# Editing an antibody Fv against ParA

The target, chromosome partitioning protein ParA from Myxococcia (possibly a single domain of it): MPRQQLSDALQALHQELESAQEIAADDRQALLQAAKEIQEALSRSEDERERAEEETLGQRVSSLIEELETSHPRFAETLRSVSEALSNLGI

The starting antibody Fv: VH: QVQLQQSGPGLVKPSQTLSLTCTVAGGSVSSSYSAWSWIRQPAGKGLEWIGRIYSDGSTYYNPSLKSRVTISVDTSKNQFSLRLSSVTAEDTAVYYCARHGPLGGGFNYYMDVWGKGTTVTVSS VL: AIRMTQSPSSLSASVGDRVTITCQASQDVWYLLNWYQQKPGKAPKLLIYVADVLHTGVPSRFSGSGFGTDFTFTISSLQPEDIATYYCQQTRFSSSTFGQGTKLEIK

Here is the predicted structure of the unmutated complex.
Amino acid sequence: MPRQQLSDALQALHQELESAQEIAADDRQALLQAAKEIQEALSRSEDERERAEEETLGQRVSSLIEELETSHPRFAETLRSVSEALSNLGI
Amino acid sequence: QVQLQQSGPGLVKPSQTLSLTCTVAGGSVSSSYSAWSWIRQPAGKGLEWIGRIYSDGSTYYNPSLKSRVTISVDTSKNQFSLRLSSVTAEDTAVYYCARHGPLGGGFNYYMDVWGKGTTVTVSS
Amino acid sequence: AIRMTQSPSSLSASVGDRVTITCQASQDVWYLLNWYQQKPGKAPKLLIYVADVLHTGVPSRFSGSGFGTDFTFTISSLQPEDIATYYCQQTRFSSSTFGQGTKLEIK
Repeated sequence: MPRQQLSDALQALHQELESAQEIAADDRQALLQAAKEIQEALSRSEDERERAEEETLGQRVSSLIEELETSHPRFAETLRSVSEALSNLGI
Repeated sequence: QVQLQQSGPGLVKPSQTLSLTCTVAGGSVSSSYSAWSWIRQPAGKGLEWIGRIYSDGSTYYNPSLKSRVTISVDTSKNQFSLRLSSVTAEDTAVYYCARHGPLGGGFNYYMDVWGKGTTVTVSS
Repeated sequence: AIRMTQSPSSLSASVGDRVTITCQASQDVWYLLNWYQQKPGKAPKLLIYVADVLHTGVPSRFSGSGFGTDFTFTISSLQPEDIATYYCQQTRFSSSTFGQGTKLEIK
């Protein structure tokens, strides 16, 4: 299910953030901001998820994948799961 | 539209077990996207989180109470319950049950629906 | 165990004033910080979750901000119905913790 897939991806992202070492402060902050926005999307009713903010979230996740896939490939894998889940929800 | 209805005795004797029940109306206690908590508040004091149970039966308890607390779910009655053993006068409080909002990856458990509270007095 | 310290413990303000309450965590809680309002004799009510998002139906005069260990709750223009005790709550760790509360009174 797309909503459960997004919840699982968020849990994986939190776990990577808990275990991460030697991540730049700016990258950590950007990842935590993305996690927060995913959590906001999960908290909305389905009637509310067609908003422009959700489209912006997908773009930010894609940008983070590009930025992190060389330096932090496990975060990039997790973010790809997020991106897939967002796409399945129509974002 | 979920509502929480609390039941249980308001008077408990020292050394006994406090037992409270929260019935879920307008939703299912077994929802995979929800968790359920107990919170207490002594008169004139702050909120103290007691513990939480998920639909899969996993529990998490306040370390200061963990040795005396059990939270359980009865899916046939659509209820979750609190048992607090070996009570003393320090356990006198208003006890609340609460639903956590939709789960977002295991960590953000805001409580968006609360029961009205049950005043429990521990006295001989 | 993580401690959540609110400041001030109590305050009095006039209708229309800007009110600010702070919450400090003894450890980094990321954005996983909620604010509740409790009126006398009532159950707490969720106002703000994940640091700065208003719960459905909460008036826009309420706001939150912060990240990590230092969080702020603001009422932009105090109304008489805002008399309450306010609590922050962290949920990063499995053992959730409330702040001790801030009692708000109207002068």

The site is largely helical. On the target, His14, Leu17, Leu32 and Ala35 offer packing surface among the charges of Glu18, Lys36 and Glu40, while Gln4, Gln39 and Ser43 add polar side chains.

Binder residues carry H: or L: for the heavy or light chain, and target residues have no prefix. Numbering is sequential along each chain. Every structure and binding outcome here is a prediction from a modeled interface, not a measurement. Each trial is compared with the parent sequence, the best design so far.

## Trial 1: H:Tyr33Asp/H:Pro102Gly/H:Phe107Tyr/L:Tyr31Arg

H:Tyr33 hydrogen-bonds to Gln4, H:Pro102 packs against Ser43, and H:Phe107 against His14. L:Tyr31, in CDR-L1, hydrogen-bonds to His14 and Gln39 and lies against Leu32, Ala35 and Lys36.

Introduced into this binder, the edits are a large predicted setback. No reliable pose emerges. Arginine near Lys36 may be unfavorable, but the edits cannot be separated.

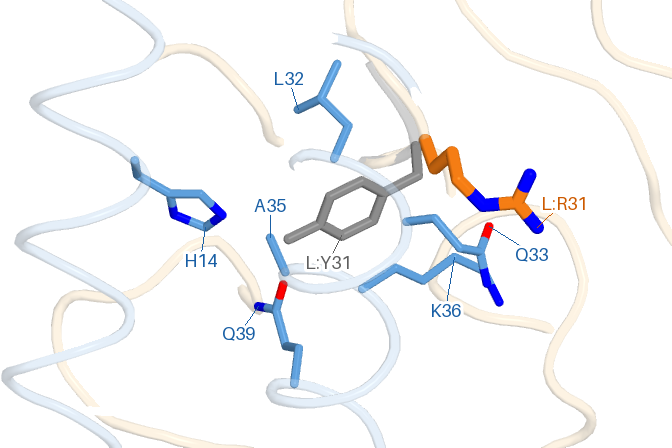
L:Tyr31Arg on the parent pose near His14, Leu32 and Lys36, with the old side chain gray, the new one orange and target residues blue. Each close-up shows one of several predicted models, with close polar atoms joined by dashes; the discussion ignores those that don't recur across predictions.

## Trial 2: H:Gly105Leu/L:Tyr31Asp

H:Gly105, in CDR-H3, only grazes Ser7, Leu10, Gln11 and His14, while L:Tyr31 reaches from His14 to Gln39.

It would seem that the pair leaves predicted affinity far lower. The binder cannot be placed with confidence. Aspartate could complement Lys36 but lacks the ring's packing surface, and leucine may crowd the heavy-chain loop.

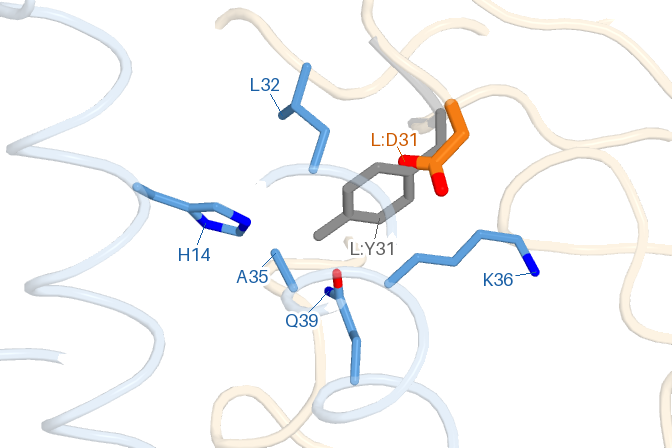
L:Tyr31Asp on the parent pose beside His14, Leu32, Lys36 and Gln39.

## Trial 3: L:Val53Ala

L:Val53, in CDR-L2, packs against Glu40.

In this mutant, modeled target binding is enhanced. Alanine keeps the contact, and L:Val50 now reaches Glu40 too. The smaller side chain plausibly lets the loop settle closer to the helix. This variant becomes the parent sequence.

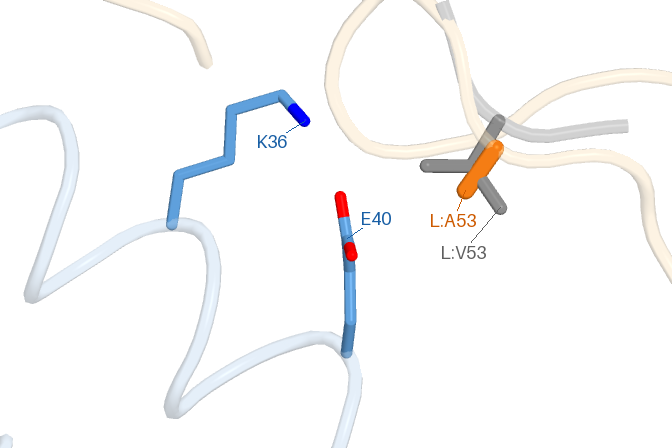
L:Val53Ala beside Lys36 and Glu40.

## Trial 4: H:Pro102Gly/L:Asp52His

H:Pro102 now brushes Arg3, Leu42 and Ser43. L:Asp52 forms a salt bridge with Lys36 but also sits near the like charge of Glu40.

The edits leave a much weaker predicted binder, with no dependable pose. Histidine would ease the repulsion at the cost of the salt bridge, and glycine could loosen CDR-H3. Either might be responsible.

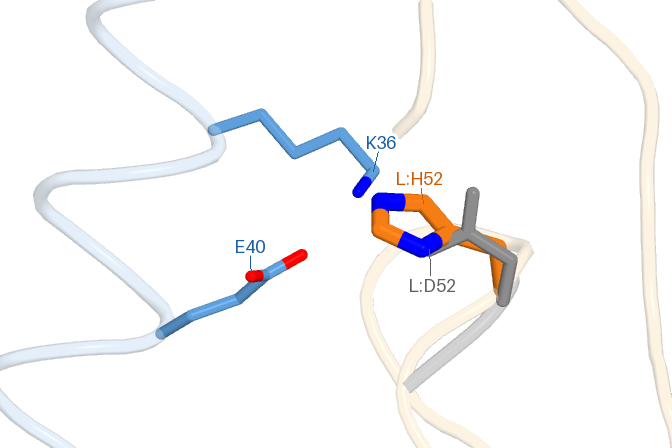
L:Asp52His on the parent pose beside Lys36 and Glu40.

## Trial 5: H:Ser32Asp/H:Tyr33Arg

In CDR-H1, H:Ser32 scarcely meets Gln4. H:Tyr33 packs against Arg3 and hydrogen-bonds to the Gln4 backbone.

Here, computed binding roughly holds. H:Asp32 hydrogen-bonds to Gln4, and H:Arg33 packs there while forming a salt bridge with Asp8. L:Tyr31 loses its packing on Gln39. The new polar contacts may merely compensate for those given up, and the parent sequence stays.

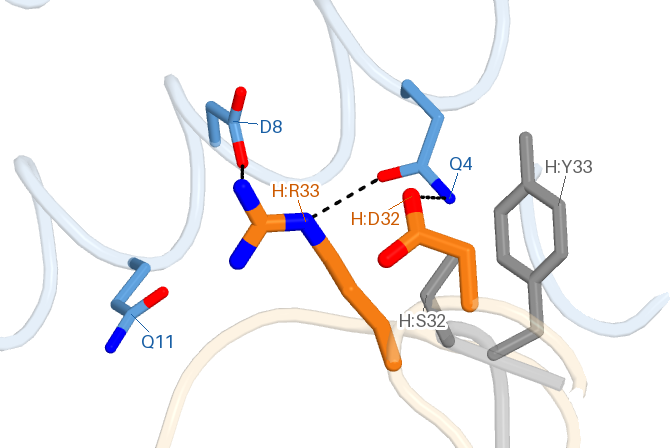
H:Ser32Asp/H:Tyr33Arg near Gln4, Asp8 and Gln11, with the parent laid onto the new pose.

## Trial 6: L:Tyr31Gln

L:Tyr31 hydrogen-bonds to His14 and packs against Ala35, Lys36 and Gln39.

The prediction suggests far poorer binding, and no trustworthy pose remains. This edit stands alone, so the loss belongs to this position. Glutamine can hydrogen-bond, but probably cannot replace a broad, rigid ring against the helix.

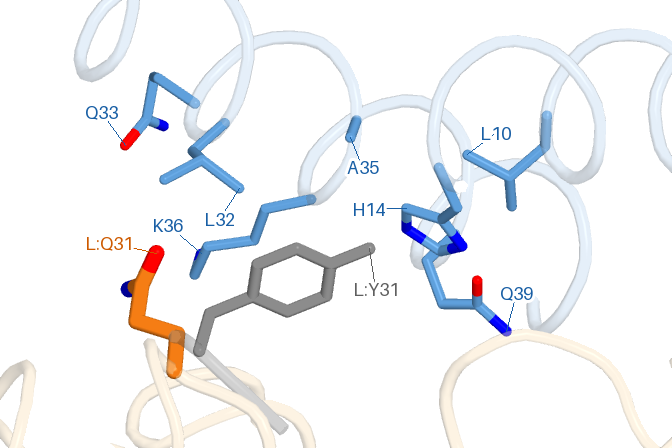
L:Tyr31Gln on the parent pose among His14, Ala35, Lys36 and Gln39.

## Trial 7: H:Tyr33Arg/H:Tyr54Asn/L:Trp30Phe/L:Tyr31Phe

H:Tyr33 touches Arg3 and Gln4, while H:Tyr54 has no stable target contact. L:Trp30 covers His14, Leu17, Glu18 and Leu32, next to L:Tyr31 and its bond to His14.

Together, these edits are a severe setback for predicted binding. The complex is left unresolved. Both light-chain positions stay aromatic, but one ring shrinks and the other loses its hydroxyl. That may matter, though the heavy-chain edits cloud the inference.

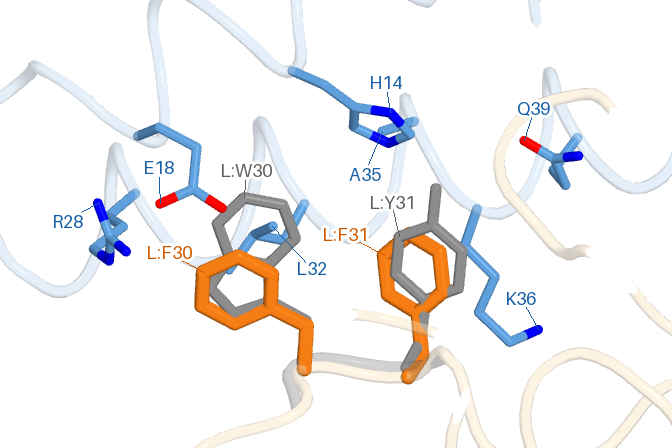
L:Trp30Phe/L:Tyr31Phe on the parent pose near His14, Glu18, Leu32 and Lys36.

## Trial 8: L:Tyr49Thr

L:Tyr49, a framework residue, packs against Ser43.

This edit appears to leave modeled affinity lower. Threonine makes no lasting target contact, presumably because it is too short. H:Leu103 gains packing on Ser43, but H:Tyr110 loses its hydrogen bond there, so the tyrosine may also help position its heavy-chain neighbors.

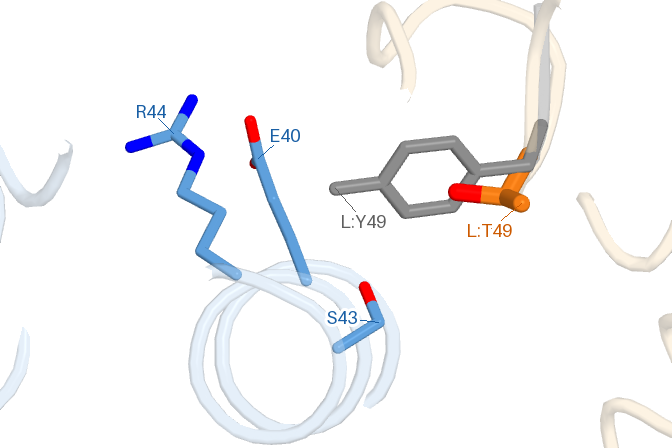
L:Tyr49Thr near Glu40, Ser43 and Arg44.

## Trial 9: H:Gly104Ile/H:Asn108His/L:Trp30Met/L:Tyr31Trp

H:Gly104 skims Ser7, and H:Asn108 packs against Gln39. L:Trp30 and L:Tyr31 meet at His14, extending toward Leu17 and Lys36 respectively.

In this mutant, computed binding is sharply diminished, with no convincing pose. Flexible methionine may cover less surface, and tryptophan may not fit the tyrosine's place. The bulkier CDR-H3 could also contribute.

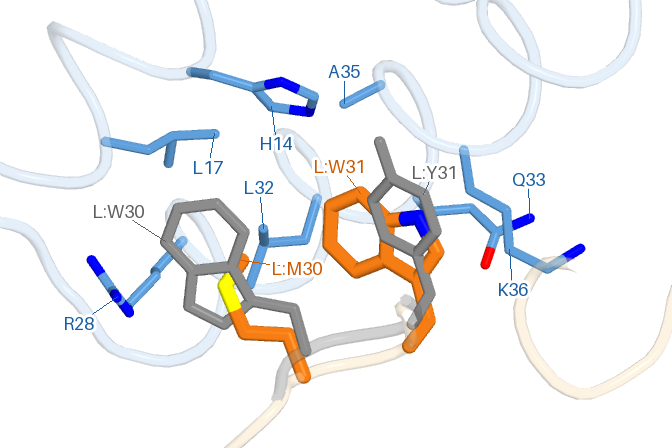
L:Trp30Met/L:Tyr31Trp on the parent pose near His14, Leu17, Leu32 and Lys36.

## Trial 10: L:Trp30Glu/L:Tyr31Arg

The original rings together cover His14, Leu17, Leu32, Ala35 and neighboring side chains.

The pair leaves a far weaker binder in the prediction, and its placement is uncertain. Charges are probably costly to bury on this partly hydrophobic patch, especially with glutamate near Glu18 and arginine near Lys36.

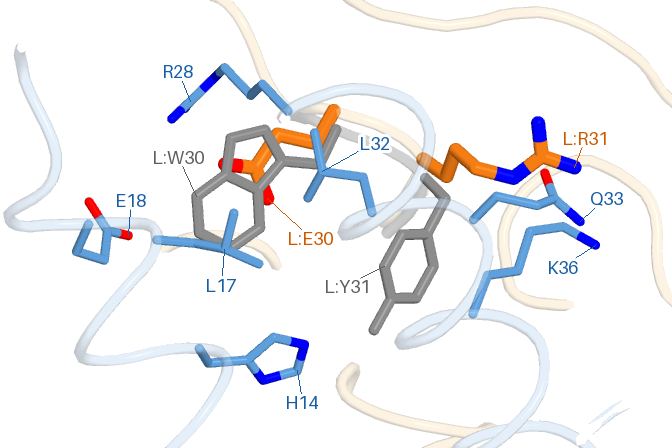
L:Trp30Glu/L:Tyr31Arg on the parent pose near His14, Glu18, Leu32 and Lys36.

## Trial 11: H:Ser32Leu/L:Tyr31Glu

H:Ser32 lies at the fringe of Gln4. L:Tyr31 bonds to His14 and rests against Ala35, Lys36 and Gln39.

With these edits, predicted binding worsens greatly, and no pose is well supported. Glutamate is shaped much like the glutamine of trial 6, so losing the tyrosine is the likelier cause. The leucine's effect is unknown.

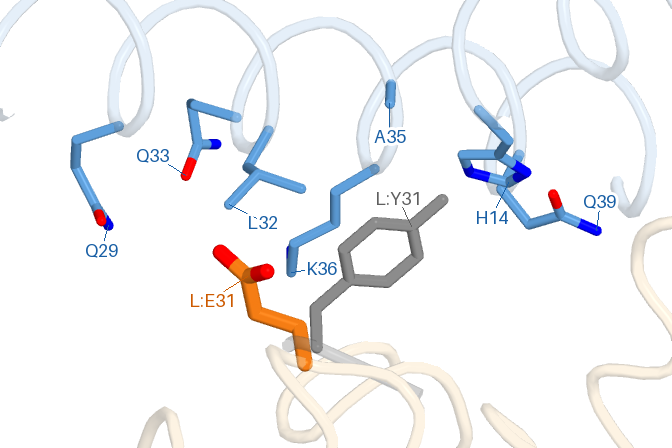
L:Tyr31Glu on the parent pose near His14, Ala35, Lys36 and Gln39.

## Trial 12: L:Trp30Leu

L:Trp30 spans His14, Leu17, Glu18 and Leu32.

Modeling suggests much poorer binding, without a credible pose. L:Tyr31 is intact, so the tryptophan matters in its own right. Hydrophobicity alone seems insufficient: the large, flat indole probably bridges surface that leucine cannot.

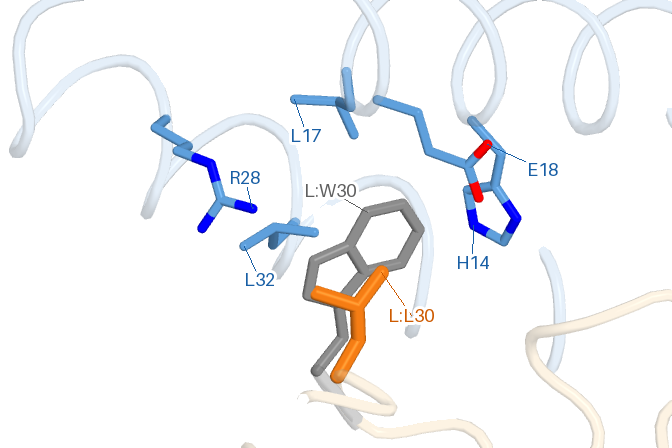
L:Trp30Leu among His14, Leu17, Glu18 and Leu32.

## Trial 13: H:Gly106Lys/H:Phe107Tyr

In CDR-H3, H:Gly106 has no persistent target contact, and H:Phe107 packs against Gln11 and His14.

Introduced together, the edits improve predicted binding. H:Lys106 only brushes Gln11, and H:Tyr107 lightly meets His14, Gln15 and Glu18. Elsewhere, L:Thr56 gains a hydrogen bond to Glu48, while L:Tyr31 loses packing on Gln39. The local contacts do not explain the gain, though a small shift in pose might. Both edits enter the parent sequence.

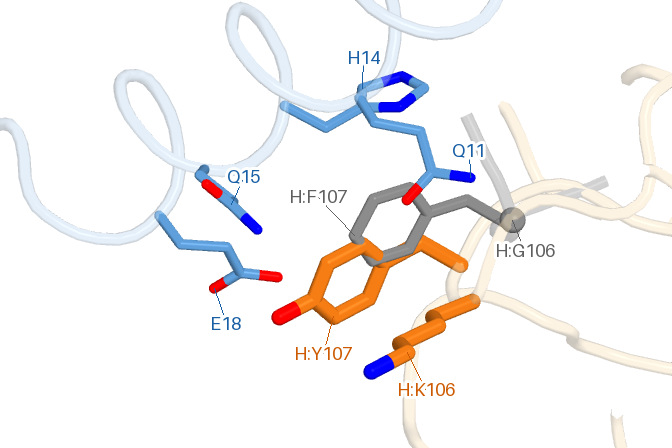
H:Gly106Lys/H:Phe107Tyr beside Gln11, His14, Gln15 and Glu18.

## Trial 14: H:Tyr33Trp/L:Asp28Gly

H:Tyr33 hydrogen-bonds to the Gln4 backbone and packs against Gln4 and Ser7. L:Asp28 makes no consistent target contact.

It would seem that the pair lowers computed affinity. H:Trp33 packs against Arg3 and Gln4 without the hydrogen bond, L:Gly28 stays clear of the target, and L:Tyr49 loses Glu40. The backbones of H:Gly104 and H:Gly105 gain bonds to Gln39 and Ser7 respectively, and L:Tyr31 bonds to the Ala35 backbone. These gains apparently fall short, perhaps because glycine loosens CDR-L1.

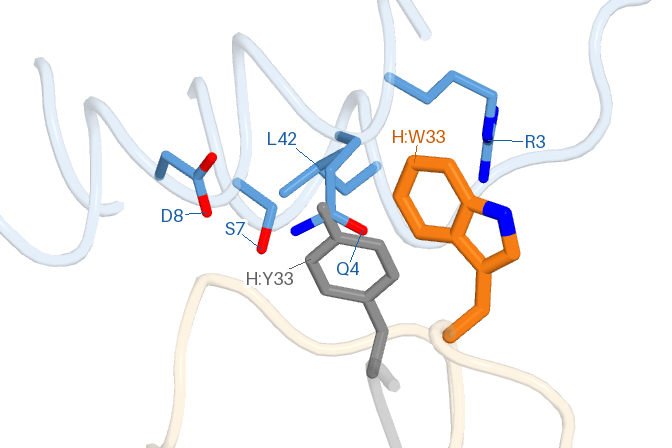
H:Tyr33Trp near Arg3, Gln4, Ser7 and Asp8.

## Trial 15: H:Asn108Arg/L:Tyr31Phe

Both original residues now hydrogen-bond to His14. H:Asn108 also packs against it, and L:Tyr31 lies against Leu32, Ala35 and Lys36.

In this mutant, modeled binding is greatly diminished, and no firm pose is found. Phenylalanine cannot make the tyrosine's hydrogen bond, and arginine may be too long to replace the asparagine's. The hydroxyl's own contribution is not isolated.

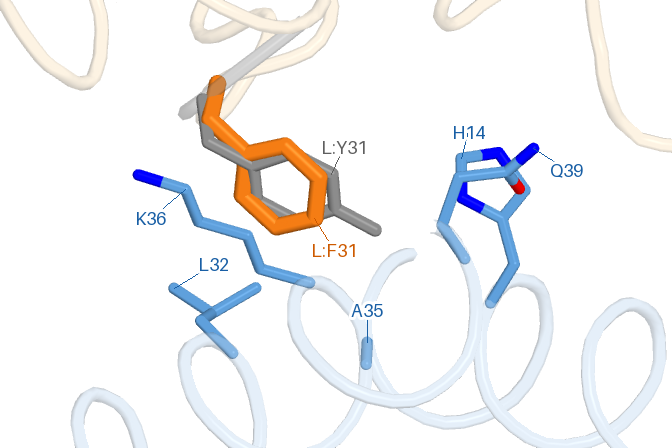
L:Tyr31Phe near His14, Leu32, Ala35 and Lys36.

## Trial 16: H:Ser32Glu/H:Pro102Gly/H:Tyr109Pro/H:Tyr110Phe

H:Ser32 has no regular target contact, and H:Tyr109 grazes Gln39. H:Pro102 and H:Tyr110 pack against Ser43, to which H:Tyr110 also hydrogen-bonds.

The edits leave a stronger predicted binder. H:Pro109 packs against Gln39, and H:Phe110 keeps the Ser43 packing without the hydrogen bond. H:Glu32 and H:Gly102 only skim Gln4 and Ser43 respectively. H:Tyr33 trades its Gln4 backbone bond for one to Asp8, and H:Leu103 gains packing on Arg3.

Moving proline along CDR-H3 may reshape the loop favorably, but no single edit can be credited. All are carried forward. Since H:Pro102Gly is tolerated here, L:Asp52His becomes the likelier cause of the loss in trial 4, although the backgrounds differ.

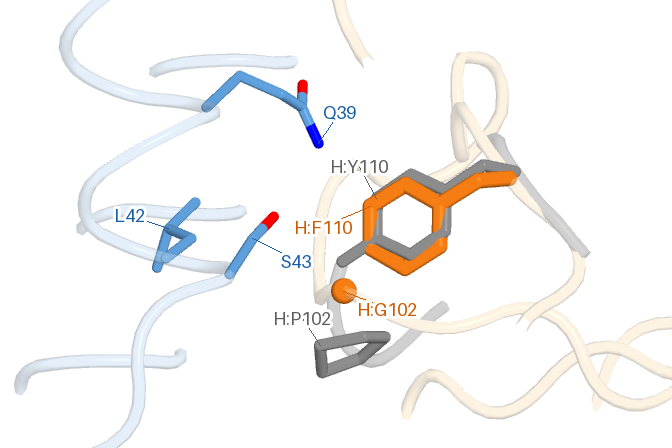
H:Pro102Gly/H:Tyr110Phe near Gln39, Leu42 and Ser43.

## The resulting design

The best design overall, from trial 16: VH: QVQLQQSGPGLVKPSQTLSLTCTVAGGSVSSEYSAWSWIRQPAGKGLEWIGRIYSDGSTYYNPSLKSRVTISVDTSKNQFSLRLSSVTAEDTAVYYCARHGGLGGKYNPFMDVWGKGTTVTVSS VL: AIRMTQSPSSLSASVGDRVTITCQASQDVWYLLNWYQQKPGKAPKLLIYVADALHTGVPSRFSGSGFGTDFTFTISSLQPEDIATYYCQQTRFSSSTFGQGTKLEIK

It carries H:Ser32Glu/H:Pro102Gly/H:Gly106Lys/H:Phe107Tyr/H:Tyr109Pro/H:Tyr110Phe/L:Val53Ala. It is predicted to bind far better than the starting Fv, with a confidently modeled interface.

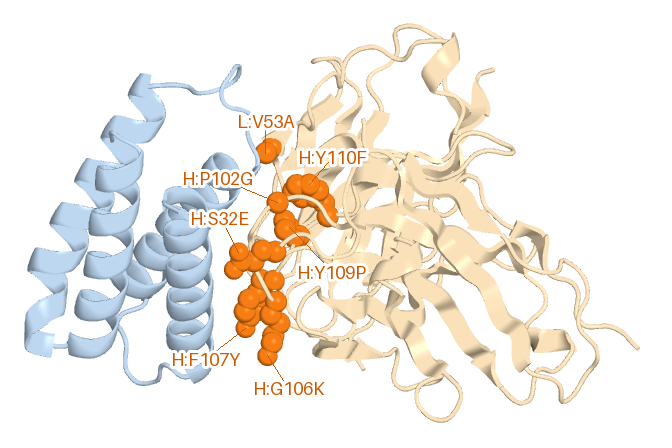
The whole final complex, with the target pale blue, the binder pale orange and side chains that differ from the start as orange spheres.

## What this target wants from a binder

Above all, the predictions favor the aromatic pair in CDR-L1. L:Trp30 supplies a broad ring across His14, Leu17, Glu18 and Leu32. L:Tyr31 packs against Leu32, Ala35 and Lys36 while hydrogen-bonding to His14 and the Ala35 backbone. Every variant replacing either fares far worse, although only L:Trp30Leu and L:Tyr31Gln are tested alone.

Around this pair, the models favor the long aromatic L:Tyr49 against Glu40 and Ser43, and small L:Ala53 beside Glu40. The final model also pairs complementary charges: L:Asp52 with Lys36, L:Arg92 with Glu18, and L:Asp28 with Arg28. None of these salt bridges is tested in isolation.

The heavy chain appears more adaptable. In the favored combination, H:Tyr33 and H:Tyr107 both pack and offer hydroxyls, to Asp8 and Glu18 respectively. Nonpolar H:Leu103, H:Pro109 and H:Phe110 cover Arg3, Gln39, Leu42 and Ser43.

The predictions argue against shrinking or charging the CDR-L1 rings, shortening L:Tyr49 and, less certainly, removing the acid that faces Lys36. New polar contacts alone do not ensure better predicted binding, as trials 5 and 14 show.